Student: The target is the LexA repressor DNA-binding domain-containing protein from a Bacillota bacterium.

Target sequence: MINNKKFELLETILEFINDNYFSPTTTELTNILDIETEEKTSELLKELENLGLIEKKHSKSRNLALTYKGRKLLSNNMR

Starting minibinder: NLSKKEKEEEEEEKEEQIKRLRKLLKEKQIKLPQLEKEYERVKKRKGDSKKKEEELELLETKIDNVKDTVKDYKQMIKELQ

A model of the two together, with the target as the first chain:
Amino acid sequence: MINNKKFELLETILEFINDNYFSPTTTELTNILDIETEEKTSELLKELENLGLIEKKHSKSRNLALTYKGRKLLSNNMR
Amino acid sequence: NLSKKEKEEEEEEKEEQIKRLRKLLKEKQIKLPQLEKEYERVKKRKGDSKKKEEELELLETKIDNVKDTVKDYKQMIKELQ
């Protein structure tokens, strides 16, 4: 189950990676989406991970990636 | 069962999505060798500094992200065909 804020977060991650070829940090996401705290952003990211929409890769920094499920979800909802 | 008009609209939407995915795929396929060349350029630079290490790590991340994107777009096109 994905709500508007989680969808917005997923979409922002995809757009950032498409523009930069690396993932955003938690701090960058917090600022882009005007979320109250980095802790809240981390909670939302964990929820996306539990839904199987993002994953963490082995790199030490900028380790967020969309799963195939996450990328396909956004592709199917785009017009 | 879908009407004839609805089936035609679905096929048109599918073809447009394939065209969009092929364009995105081509853009990433062009970008990938550019990133790989940049990685080799930085790796051949003399010295082992923290800055060089950070540059290589970022380029590896970019390369991995583009490879994943290419793989996913190819699979999405395959599923639509």
């Amino acid at each position: 189950m994905i709500n508007n804020k989680k969808f917005e977060l997923l979409e922002t991650i995809l757009e950032f990676i498409n523009d930069n070829y690396f993932s955003p940090t938690t701090t960058e996401l917090t600022n882009i989406l005007d979320i109250e705290t980095e802790e809240k952003t981390s909670e939302l990211l964990k929820e996306l991970e539990n839904l199987g929409l993002i994953e963490k890769k082995h790199s030490k920094s900028r380790n967020l990636a969309l799963t195939y499920k996450g990328r396909k979800l956004l592709s199917n909802n785009m017009r | 069962n879908l009407s004839k008009k609805e089936k035609e609209e679905e096929e048109e939407e599918k073809e447009e999505q394939i065209k969009r995915l092929r364009k995105l795929l081509k853009e990433k396929q062009i970008k990938l060798p550019q990133l790989e060349k940049e990685y080799e350029r930085v790796k051949k630079r003399k010295g082992d500094s923290k800055k060089k290490e950070e540059e290589l790590e970022l380029l590896e991340t970019k390369i991995d992200n583009v490879k994943d994107t290419v793989k996913d777009y190819k699979q999405m096109i395959k599923e639509l065909q």

Tutor: All structures and binding changes here come from a model's predictions for each variant, not from measurements.

Student: What do the binder mutations V66M, D72W and M76F do in trial 1?

Tutor: The variant is predicted to bind far more weakly, so the start remains the running best. Originally, V66 rests against target Y21, D72 forms a salt bridge with target R71, and M76 lies against target Y68, R71 and K72. The mutant cannot be placed reliably, so crowding and loss of the acid are only possible causes.

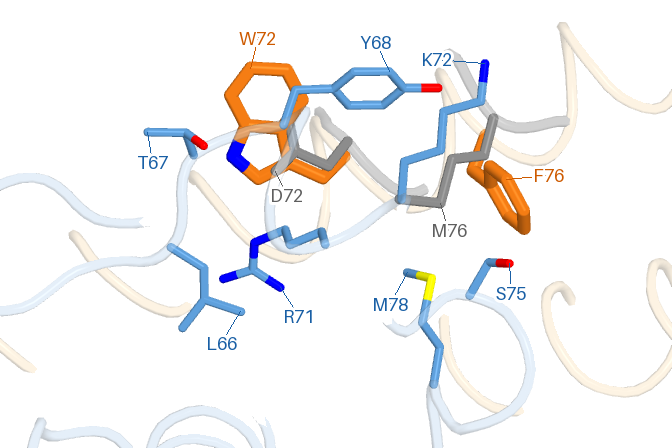
D72W and M76F near target Y68, R71 and K72, with old side chains gray, new ones orange and target residues blue. Dashes in these pictures mark polar contacts in a single prediction; the text goes by what most predictions agree on, which may be fewer bonds.

Student: And trial 2, with K62W, V66I and M76A?

Tutor: Predicted affinity decreases sharply. Beforehand, K62 lies against target Y21 and F22, with V66 also meeting that tyrosine. Tryptophan and isoleucine add bulk there, while alanine removes most of the side chain facing target Y68. Any of these could matter, but no dependable binding arrangement emerges to tell us.

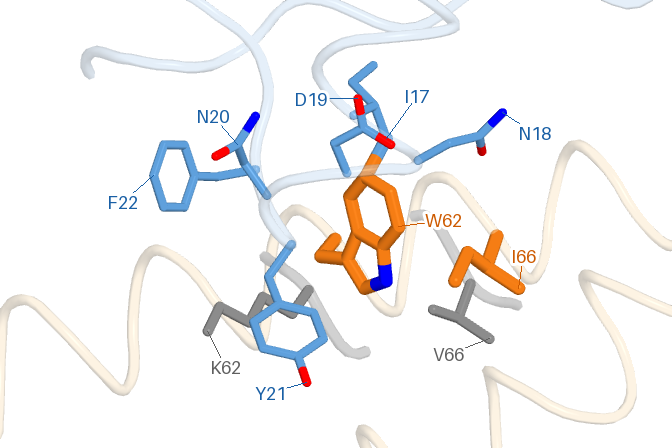
K62W and V66I beside target Y21 and F22.

Student: Trial 3 pairs K28H with K62M. What happens?

Tutor: This design is predicted to bind more tightly and becomes the running best. H28 settles against target Y21, which K28 only grazes, and M62 keeps the contacts with target Y21 and F22. A flexible, uncharged chain plausibly suits those rings better than lysine, though neither mutation is tested alone. Binder Y73 also gains a hydrogen bond to target R71.

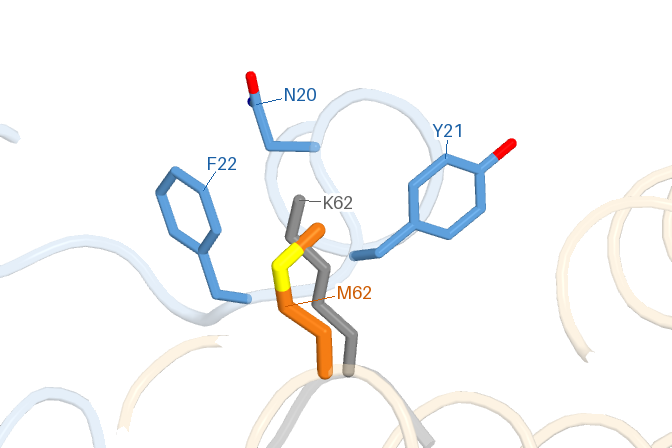
K62M beside target Y21 and F22.

Student: How do Q17E, L24E and T69I fare in trial 4?

Tutor: Predicted affinity is about unchanged, so they are not kept. E17 trades hydrogen bonds to target S75 for a salt bridge with target R79, and I69 leaves target R71 for target Y21. E24 makes no lasting contact. The gains and losses may cancel.

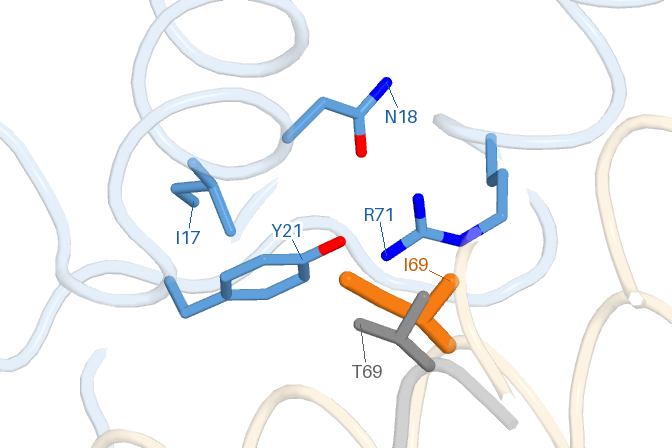
T69I with target Y21 and R71.

Student: What about L24M, H28Y and K31E in trial 5?

Tutor: The variant ranks worse. Y28 adds a hydrogen bond to target N18, M24 only brushes that residue, and E31 stays against target Y21. Binder Y73 loses its bond to target R71, but that also happens in trial 4 without a net cost, so the contacts offer no clear explanation.

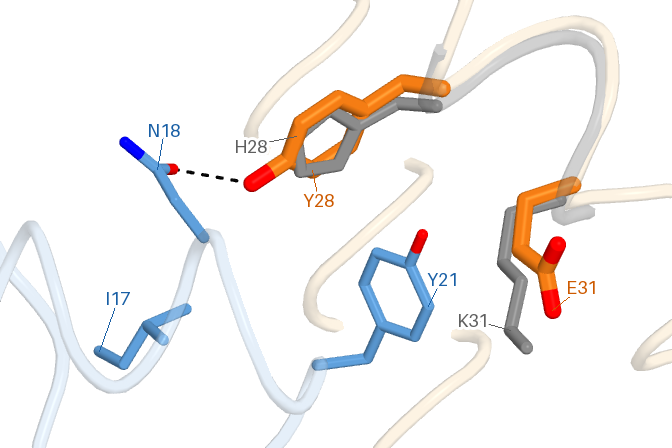
H28Y and K31E near target N18 and Y21.

Student: Trial 6 brings Q17N, H28R and T61I. How does it compare?

Tutor: It ranks about level with the running best, which stays. The shorter N17 loses the bonds to target S75, while R28 exchanges contact with target Y21 for a hydrogen bond to target N18. I61 skims more of the target's loops than threonine does, without firm contact.

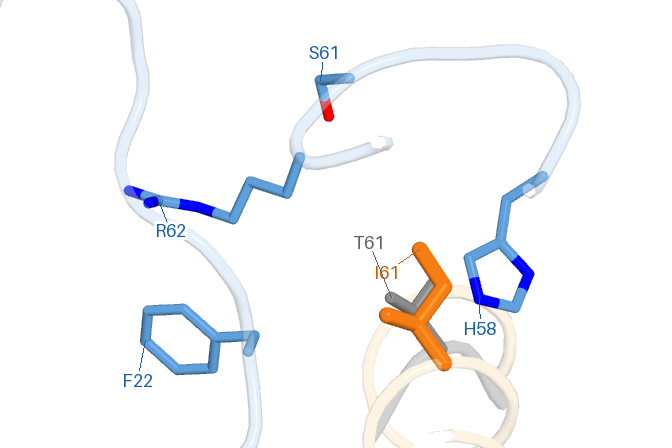
T61I near target F22, H58, S61 and R62.

Student: What comes of L21K and D68Y in trial 7?

Tutor: Predicted binding hardly changes, and neither is kept. Binder K21 turns a faint contact with target S75 into a hydrogen bond. The new tyrosine lies against target K57 in place of the aspartate's salt bridge, suggesting that this charge pair is replaceable.

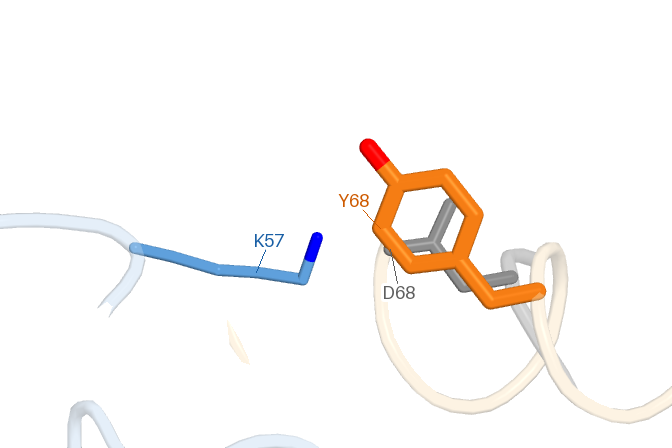
D68Y beside target K57.

Student: And L21Y, L24Q and Y73R in trial 8?

Tutor: They are predicted to destabilize the complex. Q24 makes fuller contact with target N18, but the binder's new tyrosine finds no steady partner. Binder positions 73 and 69 both lose hydrogen bonds to target R71. Placing another arginine near that positive side chain may be unfavorable.

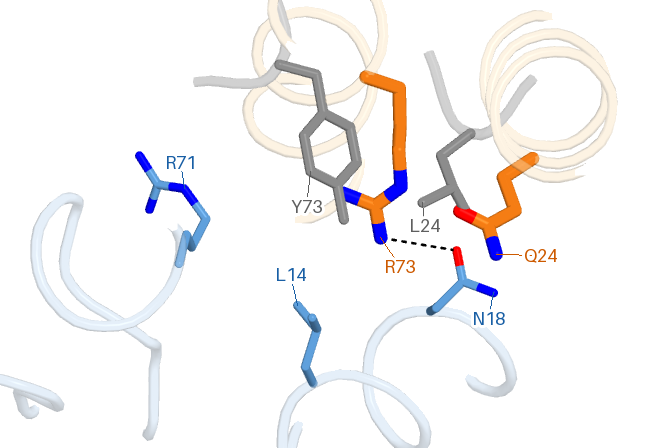
Y73R and L24Q with target L14, N18 and R71.

Student: Trial 9 has K31R, E57S and V66R. What is the result?

Tutor: Predicted affinity decreases greatly. Both arginines abandon the old contacts with target Y21 and bond to the target backbone, R31 at N18 and R66 at I17. S57 loses the contact with target K60. The binder shifts and gives up further contacts with target Y21 and F22, which the new bonds apparently cannot make up for.

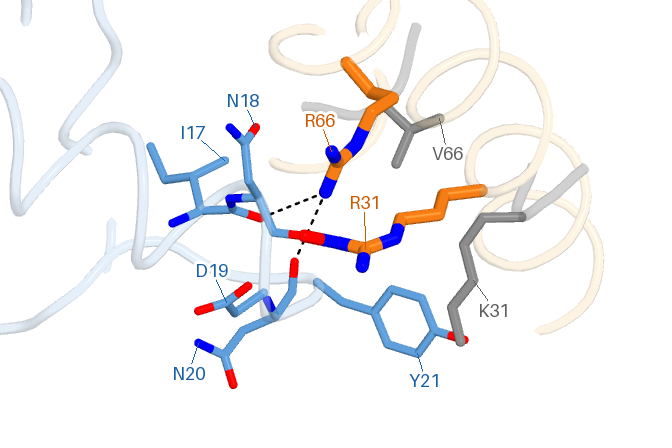
K31R and V66R near target I17, N18 and Y21.

Student: How does trial 10 go, with K31L, L58Y and D68I?

Tutor: It ranks far worse. L31 still meets target Y21, and Y58 still meets target F22. I68 touches target K57 but cannot form the salt bridge. Since trial 7 tolerates losing that bridge, the contacts alone do not explain so large a drop.

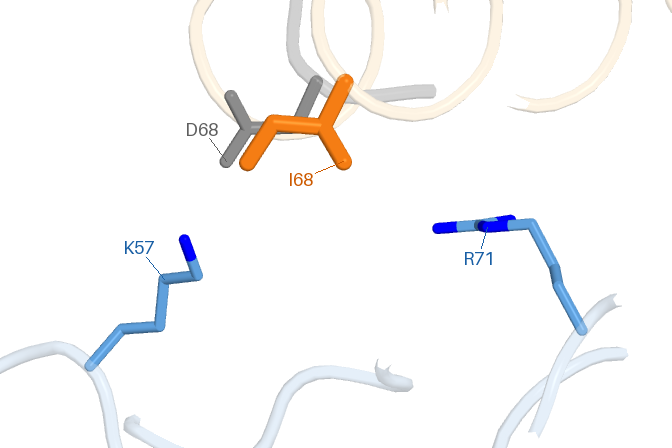
D68I near target K57 and R71.

Student: What do N65L, Y73L and M76R do in trial 11?

Tutor: Predicted affinity stays about the same, and the running best is retained. L65 replaces a hydrogen bond to the backbone of target Y21 with contacts to target I17, F22, K57 and A65. L73 and R76 largely disengage from the helix bearing target R71. The binder shifts, and new contacts with target K57, H58 and S59 may compensate.

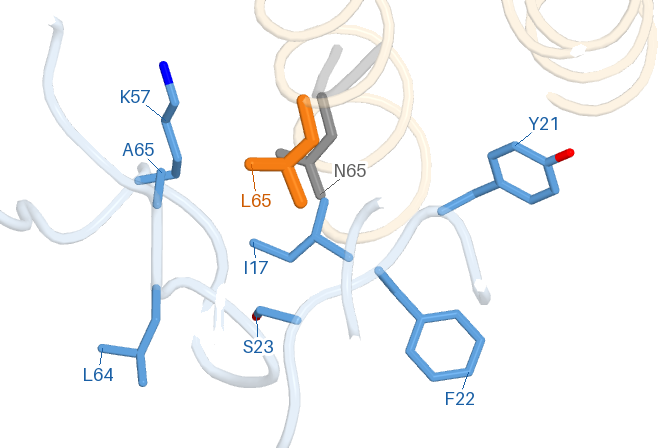
N65L among target I17, Y21, F22, K57 and A65.

Student: And K31R with Q75R in trial 12?

Tutor: The ranking barely moves, so neither carries forward. R31 keeps the contact with target Y21, and R75 keeps the one with target Y68. Arginine's long chain can presumably lie along a ring much as lysine or glutamine does.

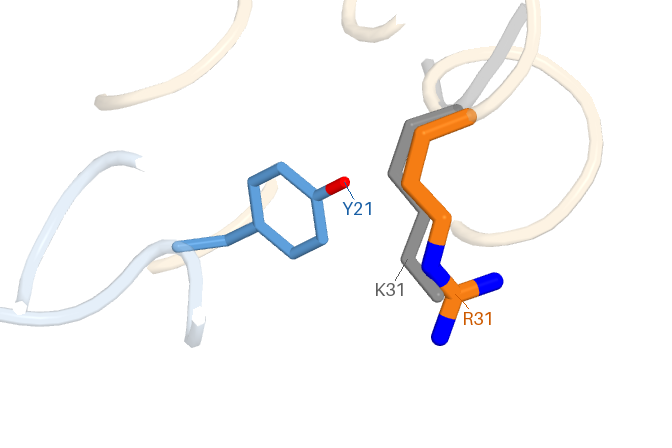
K31R beside target Y21.

Student: Trial 13 combines M62Y and Y73R. What follows?

Tutor: The design is predicted to bind much more weakly. It gives up the methionine against target Y21 and F22 and the tyrosine bonded to target R71, and its own placement is too uncertain to read. This echoes the aromatic at binder position 62 in trial 2 and Y73R in trial 8, without separating their effects.

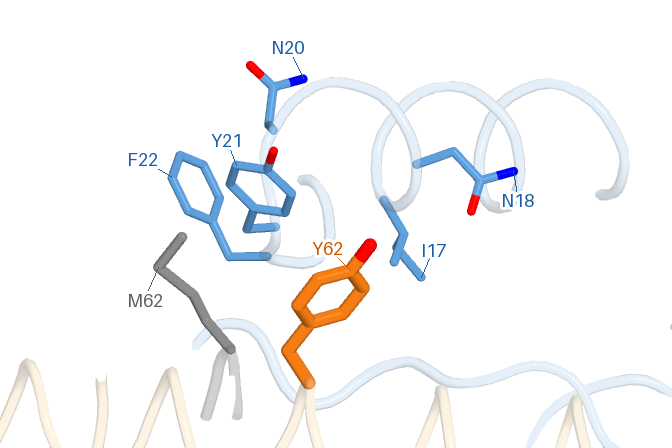
M62Y near target Y21 and F22.

Student: What about L24N, K31R and D68N in trial 14?

Tutor: Predicted stability is essentially unchanged, and the set is dropped. N24 loses a glancing contact with target N18, while R31 stays on target Y21. Neutral N68 only grazes target K57, again suggesting that the aspartate's salt bridge is dispensable.

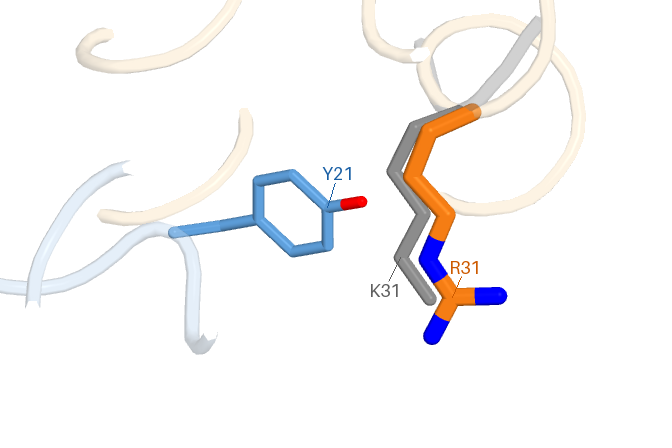
K31R next to target Y21.

Student: How do I18L, T61Y and M62K fare in trial 15?

Tutor: Predicted affinity decreases. Binder position 18 has no lasting contact either way. Y61 reaches target F22 and H58 and bonds to the backbone of target L64, but binder N65 loses its bond to target Y21. K62 touches the same rings as methionine. The result fits a preference for methionine there, though the bulky Y61 could also be responsible.

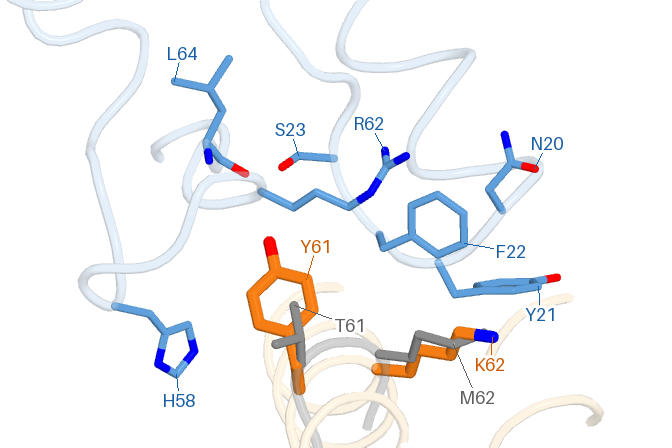
T61Y and M62K with target Y21, F22, H58 and L64.

Student: Trial 16 makes K31W, D64S and D72V. Where does it rank?

Tutor: It ranks far worse. W31 adds a hydrogen bond to target Y21, and S64 loses a faint contact with target H58. V72 still touches target Y68 and R71 but cannot form the salt bridge, and binder M76 loses its backbone bond to target Y68. Removing D72 is a plausible cause, shared with trial 1.

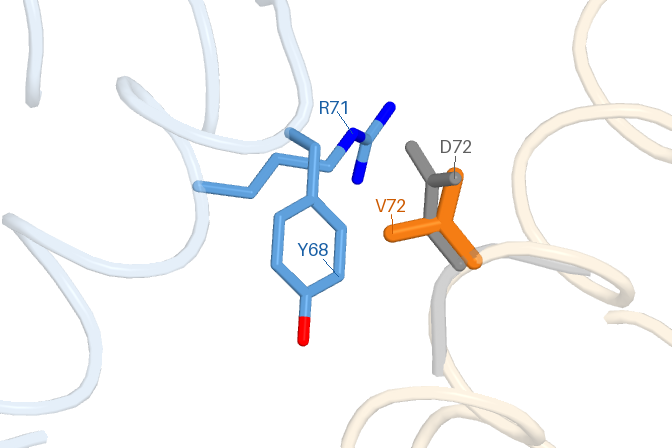
D72V beside target Y68 and R71.

Student: What happens with H28N, T61I and M76L in trial 17?

Tutor: Together they are predicted to stabilize the complex, giving a new running best. L76 preserves methionine's contacts with target Y68, R71 and K72, as suits a nonpolar chain beside a ring and two long hydrocarbon stems. N28 eases away from target Y21, and I61 touches the loops only lightly. Binder D64 gains a salt bridge with target K57 and a hydrogen bond to target H58, so the benefit may be indirect.

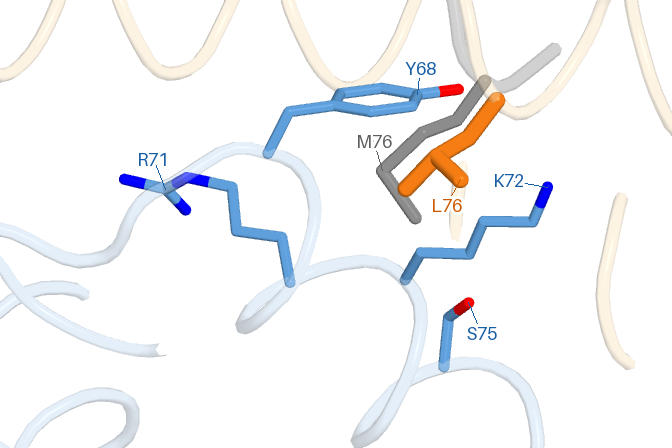
M76L among target Y68, R71, K72 and S75.

Student: And Q17L, K31A and E54D in trial 18?

Tutor: The variant is predicted to bind about as tightly and is not adopted. L17 rests against target S75 instead of hydrogen bonding to it, and binder position 54 still has no steady partner. Even A31 reaches target Y21, so lysine's length and charge seem unnecessary there.

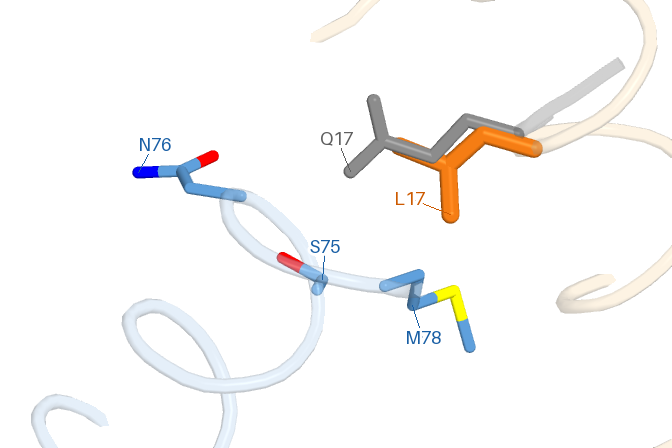
Q17L near target S75, N76 and M78.

Student: What do L21H, E60Y and Y73L do in trial 19?

Tutor: Predicted affinity increases, and all three join the running best. H21 forms a hydrogen bond to target S75, which leucine only brushes. Y60 has no steady contact, L73 draws back from target R71, and binder I61 gains contact with target S59. The new contacts may outweigh the losses, which include the bond from binder D64 to target H58, but no single mutation can take the credit.

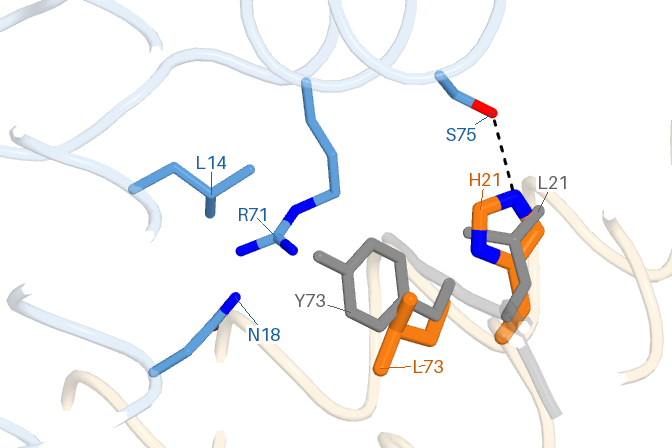
Y73L and L21H with target L14, N18, R71 and S75.

Student: Which design is best overall?

Tutor: The one from trial 19, which ranks far better than the start and has a confidently predicted interface. It carries L21H, K28N, E60Y, T61I, K62M, Y73L and M76L.

Final sequence: NLSKKEKEEEEEEKEEQIKRHRKLLKENQIKLPQLEKEYERVKKRKGDSKKKEEELELLYIMIDNVKDTVKDLKQLIKELQ

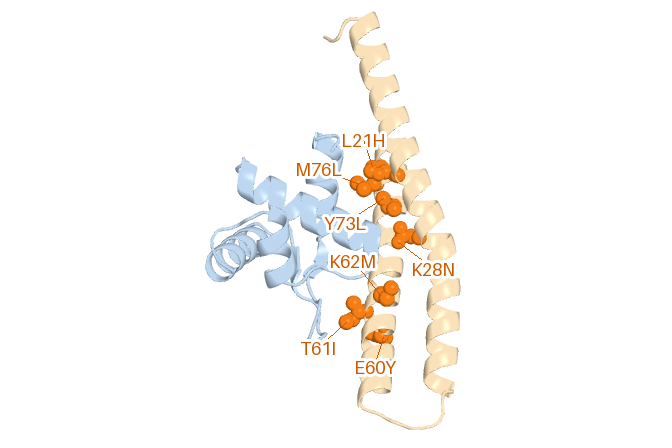
The final complex, with the target pale blue, the binder pale orange and side chains that differ from the start as orange spheres.

Student: So what does this target want from a binder?

Tutor: The predictions favor a binder whose second helix spans two patches. At target Y21 and F22, they favor moderately sized nonpolar side chains, namely binder L58, M62 and V66, with N65 bonding to the target backbone. At target Y68, R71 and K72, they favor an aliphatic residue such as binder L76 flanked by acids: D72 pairs with target R71, and E79, which is never varied, with target K72.

Around these patches, binder D64 and D68 pair with target K57, although D68 appears replaceable. Binder I61 meets target S59, and H21 on the first helix offers a hydrogen bond to target S75.

The predictions disfavor designs with an aromatic at binder position 62, a larger residue at 66, no acid at 72 or arginine at 73. Each of these is an inference from mutations made in groups. Extra hydrogen bonds are no guarantee of tighter predicted binding, especially when the contacts with target Y21 and F22 are disturbed.